Student: What surface of the target does the binder cover?

Tutor: A patch of loops, strand residues and a helix end on a terminase large subunit gp17-like C-terminal domain-containing protein from Alphaproteobacteria. The structures and binding outcomes are all predictions, with no measurements behind them.

Student: The target sequence is: MGALWSRALLKSCRDRLPREPLARVVVGVDPPAGARGDECGIVVAAVTRAGGAVVLADCSLALAGPERWARAVAATAQHWQADRVVAEANQGGRMVESVLRAADCQMPIRLVHATRGKSARAEPVAALYEAGKVRHAGLFARLEDQLCGLMAGGSYEGPGRSPDRADALVWALTELMLGRRGRPRVRGL

The 64-residue minibinder starts as: MDEIEKEVSEAFKELLSLVEKGAPPEIREAYQLIRYLYVIKGIPPSEAVKLFKKAIKKAKEMLK

A model of the two together, with the target as the first chain:
């Protein structure tokens, strides 16, 4: 099987809530492309003081208008007391930030742009899982289904038309673990 | 959102802003610990606010 994540790998990384302070918490956001059927990916991840990452929640929702998904992001960021929201802006541009601010998202917002295909962006993150650097603090069935659908050859063979939950996770873990140059880092607050 | 939960959110926002402005490592550690206690361990919002206010005061003194 050419999938970047296996079911066995995801099962092996499942754990409970963190037992140590969280150095940094981010919310990764993959806004819908505007077409019907797309989800808004919303995934909460953190890094601990030891430098490992934990996926804390999948708060993704079915396609909703910008007001509804922006309120969900703002509520998620508040609930988890996130340090930053990382949102993909390829389709929405500056509108993504504007709708988040209008929904009272008070956290710093970083807009990111995909310049590579989904699998190429996901490969460094999948490698973190293989190295034992990522835990899941629960069973995230829909997110895990999408992760297992990302193929090394670049196709998506998972549920739905696109892996919106998985993309949000990839953005969150890239921000936390890979930095600007794709190098592992731990950012203290 | 009730009044105390709003107060927690505002305190988190203020302390995060001070940390981003370059507060010393001990303020970052306090921020991280209070967040852990509130979000993961579930201490009451009123206790989280007290801890955040202490940390904010100290951060402001250190940043002048």
């Amino acid at each position: 099987m050419g999938a970047l994540w296996s079911r066995a790998l995801l099962k092996s990384c499942r754990d409970r809530l963190p037992r140590e302070p969280l150095a940094r918490v981010v919310v990764g956001v993959d806004p819908p492309a505007g077409a019907r059927g797309d989800e808004c990916g919303i995934v909460v991840a953190a890094v601990t003081r030891a430098g490992g990452a934990v996926v804390l929640a999948d708060c993704s929702l079915a396609l909703a208008g910008p007001e509804r998904w922006a309120r969900a992001v703002a509520a998620t960021a508040q609930h988890w007391q996130a340090d930053r929201v990382v949102a993909e802006a390829n389709q929405g541009g500056r509108m993504v930030e504007s709708v988040l601010r209008a929904a009272d998202c008070q956290m710093p917002i970083r807009l990111v742009h995909a310049t590579r295909g989904k699998s190429a962006r996901a490969e460094p993150v999948a490698a973190l899982y293989e190295a034992g650097k990522v835990r899941h603090a629960g069973l995230f069935a829909r997110l895990e289904d999408q992760l297992c659908g990302l193929m090394a050859g670049g196709s998506y063979e998972g549920p739905g038309r696109s892996p919106d939950r998985a993309d949000a996770l990839v953005w969150a873990l890239t921000e936390l673990m890979l930095g600007r140059r794709g190098r592992p880092r731990v950012r203290g607050l | 959102m009730d009044e105390i939960e709003k107060e927690v959110s505002e305190a988190f926002k203020e302390l995060l802003s001070l940390v981003e402005k370059g507060a010393p490592p001990e303020i970052r550690e306090a921020y991280q610990l209070i967040r852990y206690l509130y979000v993961i361990k579930g201490i009451p919002p009123s206790e989280a606010v007290k801890l955040f206010k202490k940390a904010i005061k100290k951060a402001k003194e250190m940043l002048k």

Each trial swaps binder residues in the incumbent, the best design so far. In helix 3, F52 has no steady target contact. Is F52Y an improvement?

Tutor: Yes, a large predicted improvement, and it becomes the incumbent. Y52 rests against target Q81 and hydrogen-bonds to it. The added hydroxyl probably reaches a polar partner that phenylalanine cannot.

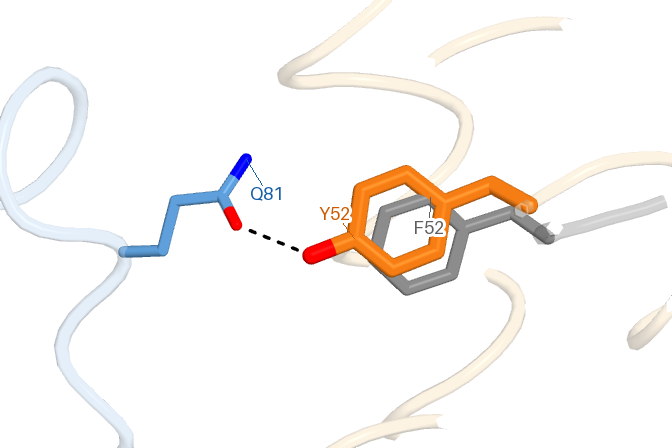
F52Y beside target Q81, with the old side chain gray, the new one orange and target residues blue. Dashes in these pictures mark polar contacts in a single prediction; the description keeps to bonds found in a majority of the models.

Student: R35, in helix 2, forms a salt bridge with target D83, hydrogen-bonds to the backbone of target L22 and Q81, and lies against target V25 and Q81. Does R35T weaken or strengthen binding?

Tutor: It greatly weakens predicted binding, leaving no reliable placement on the target. Threonine is short and uncharged, so it presumably cannot maintain that network.

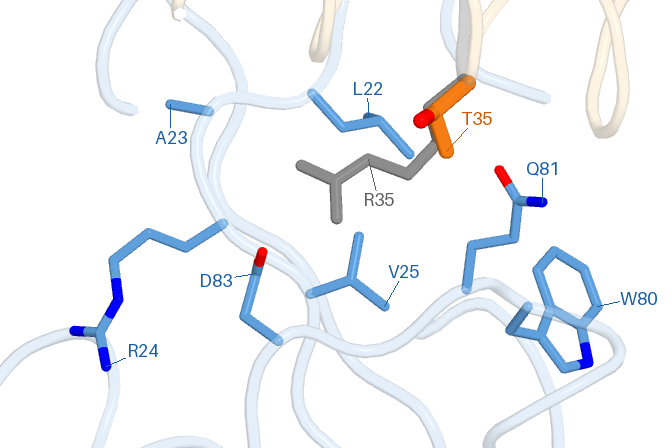
R35T laid onto the incumbent's pose, near target L22, V25, Q81 and D83.

Student: In helix 1, S9 grazes target Q78, E10 has no steady partner, and K13 leans on target Q106. With S9N, E10K and K13V, is binding tightened or loosened?

Tutor: Tightened, by the look of the prediction, and all three carry forward. N9 sits against target Q78 and hydrogen-bonds to target Q106, which V13 contacts and K10 brushes. The new hydrogen bond may help, but no swap is tested alone.

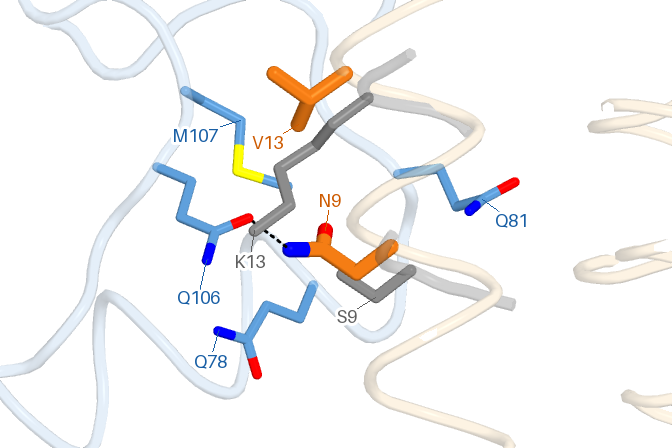
S9N and K13V near target Q78, Q81, Q106 and M107.

Student: Besides those N9 contacts, binder E29 has a salt bridge with target R49, and binder I40 skims target L17, P18 and W80. Is binding enhanced by N9Q, E29D and I40R?

Tutor: No, it is predicted to be much diminished, with no dependable bound structure. Altered reach at 9 or 29, or a charge near hydrophobic residues at 40, could each be responsible.

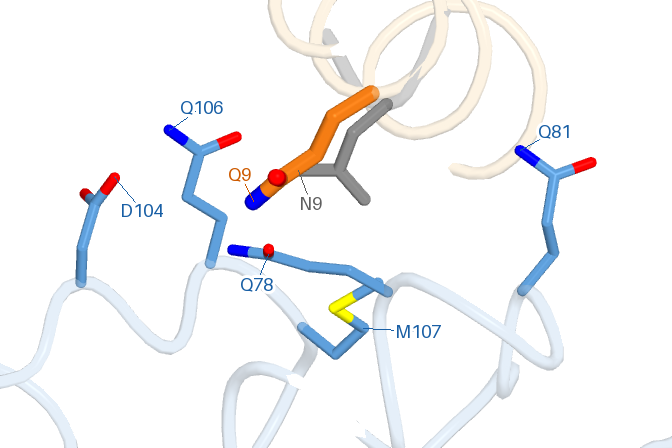
N9Q laid onto the incumbent's pose, near target Q78, Q81 and Q106.

Student: F12, in helix 1, lies against target Q81 and A82. Does F12T improve on the incumbent?

Tutor: No, it is a large predicted step backward. T12 still touches target Q81 and adds a hydrogen bond to it, while binder E5 gains a backbone hydrogen bond to target Q78. These apparently cannot replace the ring's broad packing surface.

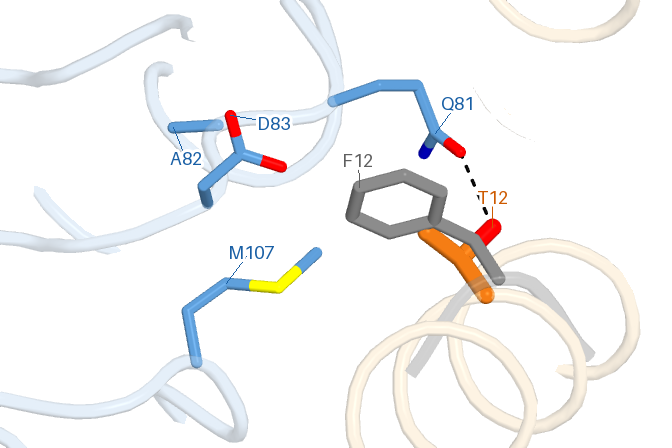
F12T near target Q81, A82, D83 and M107.

Student: In helix 2, Y31 hydrogen-bonds to target D83, and Y36 covers target R19, E20 and P21. Do Y31F and Y36M, together with F12Q, weaken or strengthen binding?

Tutor: They sharply weaken computed binding, and no convincing complex emerges. Losing the rings at 12 and 36 or the hydroxyl at 31 might explain it, but their effects cannot be separated.

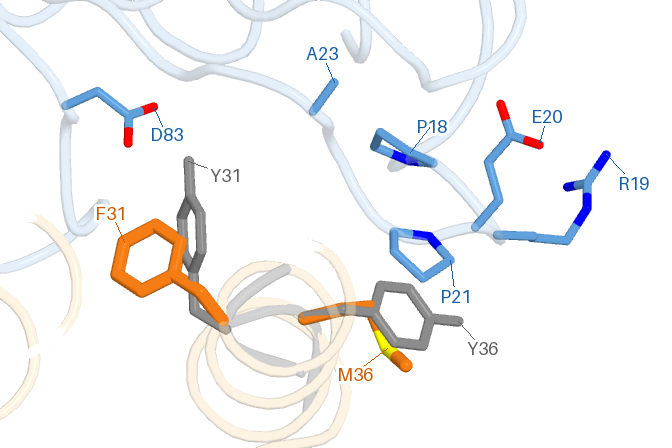
Y36M and Y31F laid onto the incumbent's pose, near target R19, E20, P21 and D83.

Student: Back to binder R35, with its backbone hydrogen bonds and its bridge to target D83. Does R35A tighten or loosen binding?

Tutor: It loosens it greatly, going by the prediction. The binder sits differently, with A35 just brushing target A137. Arginine's network probably helps fix the original orientation.

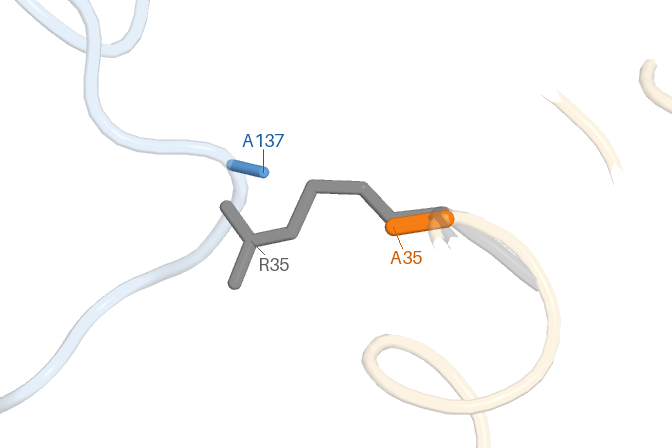
R35A near target A137, with the old binder laid onto the new pose.

Student: Binder V13 touches target Q106, while binder Y36 and I40 lie along the target loop around P18. Is binding enhanced by V13I, Y36V and I40V?

Tutor: No, expected binding is much diminished, and the binder's position is uncertain. Valine may be too small to cover the loop as tyrosine does, though the other swaps could contribute.

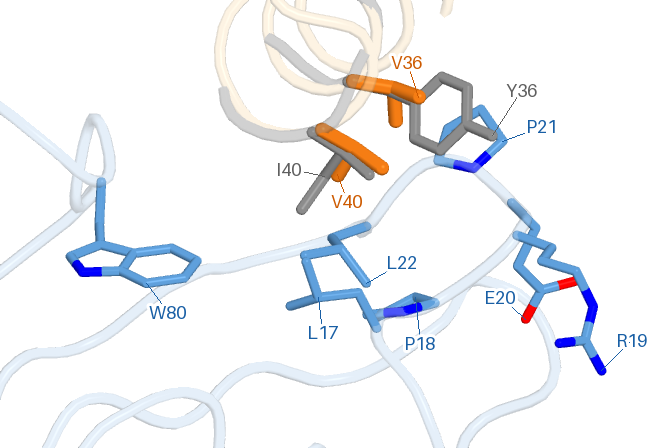
Y36V and I40V laid onto the incumbent's pose, near target L17 to L22 and W80.

Student: V39, in helix 2, nestles against target W80 and Q81, and binder F12 and R35 also meet that glutamine. Are F12W, R35Q and V39Q an improvement?

Tutor: No, a long step backward in the prediction, without a trustworthy bound arrangement. Losing arginine could suffice, judging by its single swaps, so this says little about tryptophan at 12.

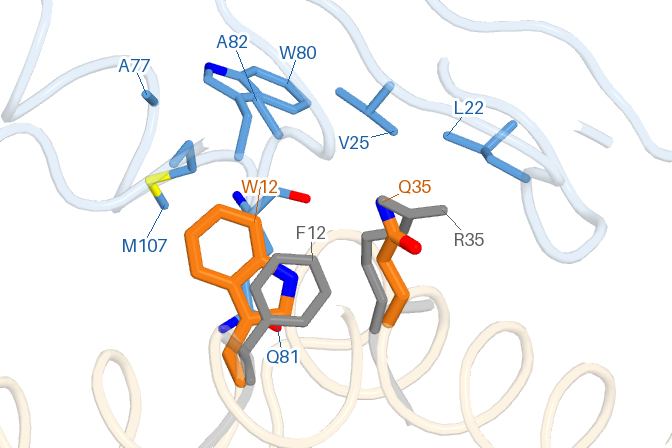
F12W and R35Q laid onto the incumbent's pose, near target L22, V25, W80, Q81 and A82.

Student: V8, in helix 1, lightly touches target Q81. Does V8A, with F12I and R35A at the same patch, weaken or strengthen binding?

Tutor: The set severely weakens modelled binding, and no clear docking remains. R35A is already very costly alone, so the parts played by the others are hidden.

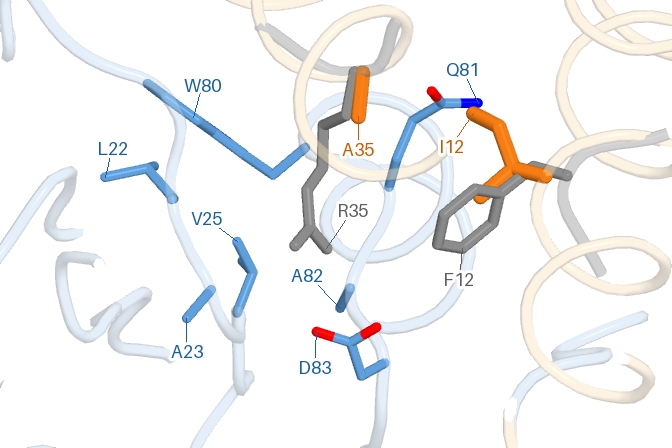
R35A and F12I laid onto the incumbent's pose, near target L22, Q81, A82 and D83.

Student: Binder N9 contacts target Q78 and Q106. In helix 2, L33 grazes target P21, in the loop that Y36 covers. With N9S, L33F and Y36Q, is binding tightened or loosened?

Tutor: Loosened, the prediction suggests. S9 keeps asparagine's contacts, and F33 has no steady partner. Q36 touches target P21 and hydrogen-bonds to the backbone of target P18, R19 and E20, while the binder's own E20 gains a salt bridge with target R84. These gains do not explain the decline; lost aromatic packing is one possibility.

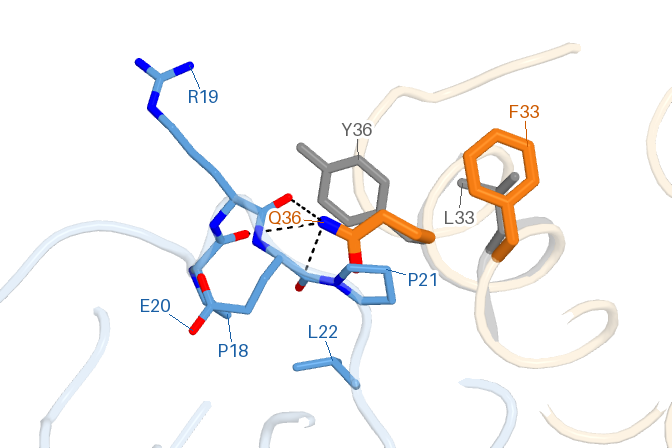
Y36Q and L33F beside target P18 to L22.

Student: E29, in helix 2, pairs its charge with target R49. Is binding enhanced by E29N?

Tutor: No, predicted binding is greatly diminished, with no settled placement. Asparagine is shorter and neutral, so losing the salt bridge is a likely cause.

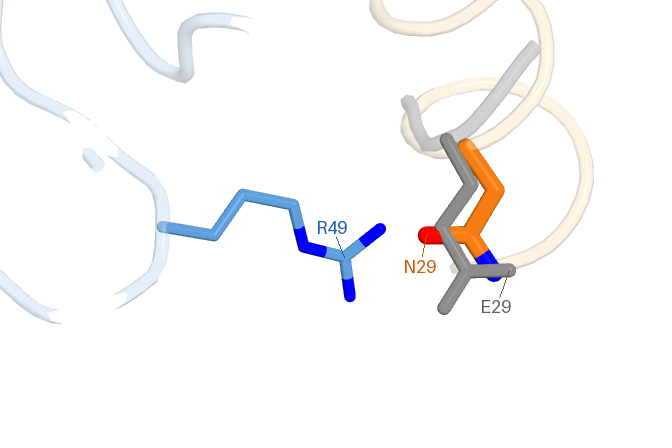
E29N laid onto the incumbent's pose, near target R49.

Student: Binder V8 makes only glancing contact with target Q81. Is V8L an improvement?

Tutor: No, a large computed step backward. L8 has no steady target contact, the binder shifts, and its M1 loses contact with target Q78. Leucine's different shape may disturb how helix 1 sits.

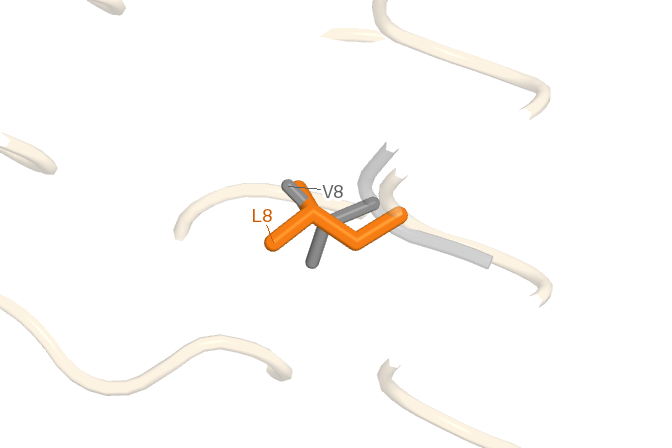
V8L with the old binder laid onto the new pose and no target residue close enough to draw.

Student: Binder Y31 hydrogen-bonds to target D83, and binder Y36 and I40 meet the target loop around P18. Do Y31L, Y36R and I40R weaken or strengthen binding?

Tutor: They weaken predicted binding by a wide margin, and the complex is poorly defined. Leucine cannot make that hydrogen bond, and the arginines may be repelled by target R19, but neither cause is isolated.

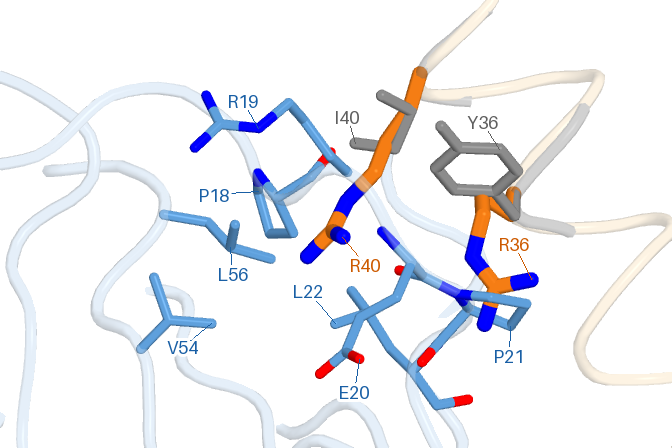
I40R and Y36R laid onto the incumbent's pose, near target P18 to L22, V54 and L56.

Student: With Y31K alone, replacing that same partner of target D83, is binding tightened or loosened?

Tutor: Tightened, according to the prediction, so Y31K joins the incumbent. K31 forms a salt bridge with target D83, and binder F12 now also rests against that aspartate. A positive charge probably suits the carboxylate better than a neutral hydroxyl does.

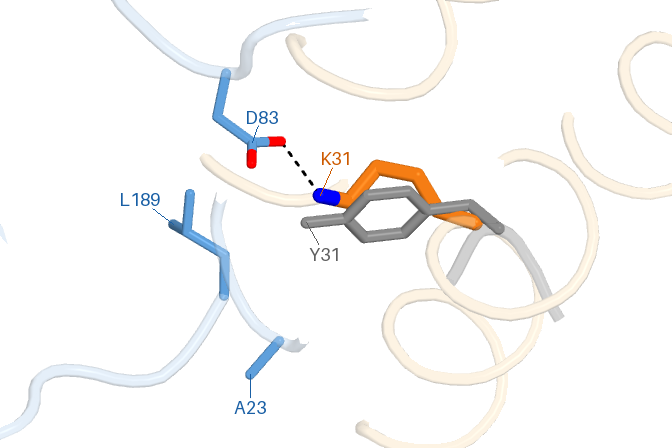
Y31K near target A23, D83 and L189.

Student: Binder D2, in a loop, and K21, in helix 1, lack steady target contacts, while E29 now has a backbone hydrogen bond to target R49. Is binding enhanced by D2S, K21R and E29D?

Tutor: No, modelled binding is much diminished, with no credible docking. Aspartate's shorter reach may matter, but a backbone contact does not readily explain this, and the other swaps may contribute.

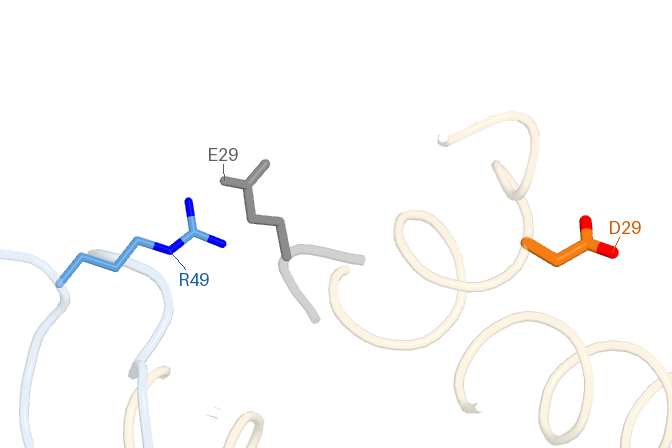
E29D laid onto the incumbent's pose, near target R49.

Student: Binder F12 now lies against target Q81, A82, D83 and M107. Is F12I an improvement?

Tutor: No, it is a big predicted step backward. I12 retains only target Q81. Since threonine also fares badly here, the ring's size and flat shape seem to matter beyond hydrophobicity alone.

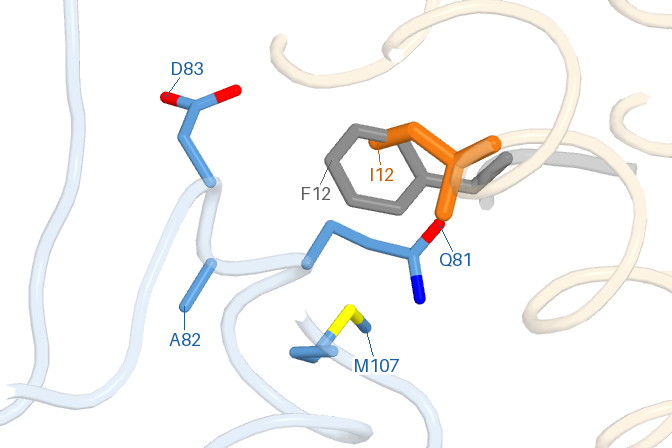
F12I near target Q81, A82, D83 and M107.

Student: Which design is best overall?

Tutor: The incumbent carrying S9N, E10K, K13V, Y31K and F52Y. It is predicted to bind far better than the start, with a confidently modelled interface.

Its sequence is: MDEIEKEVNKAFVELLSLVEKGAPPEIREAKQLIRYLYVIKGIPPSEAVKLYKKAIKKAKEMLK

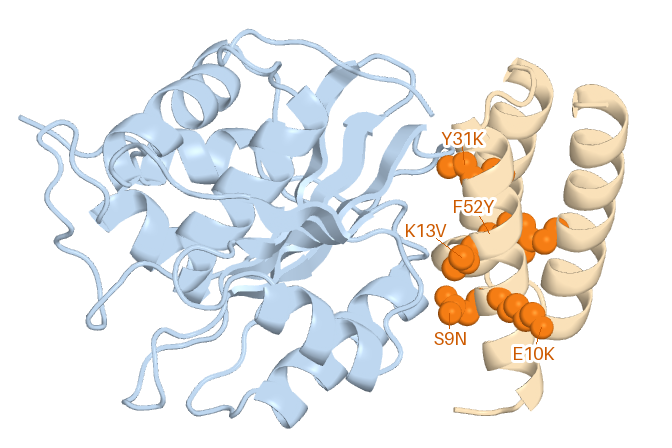
The final complex, with the target pale blue, the binder pale orange and side chains that differ from the start as orange spheres.

Student: What does this target want from a binder?

Tutor: The predictions favor an interface built around target Q81 and D83. On the binder, that means arginine at 35 to reach both carboxylate and backbone, lysine at 31 for further charge pairing, phenylalanine at 12 for broad packing, and tyrosine at 52 for a hydrogen bond. They also favor keeping glutamate at 29, near target R49, and valine at 8, despite its slight contact. Binder N9 and V13 beside target Q106, and binder Y36 over the target's R19 to P21 loop, look useful too, though that evidence comes only from combined swaps.

They disfavor shortening and neutralizing binder R35 or E29, removing the ring at 12, and enlarging V8 to leucine. Trading aromatic packing for extra hydrogen bonds also looks unwise, since the variants that do so are predicted to bind less well.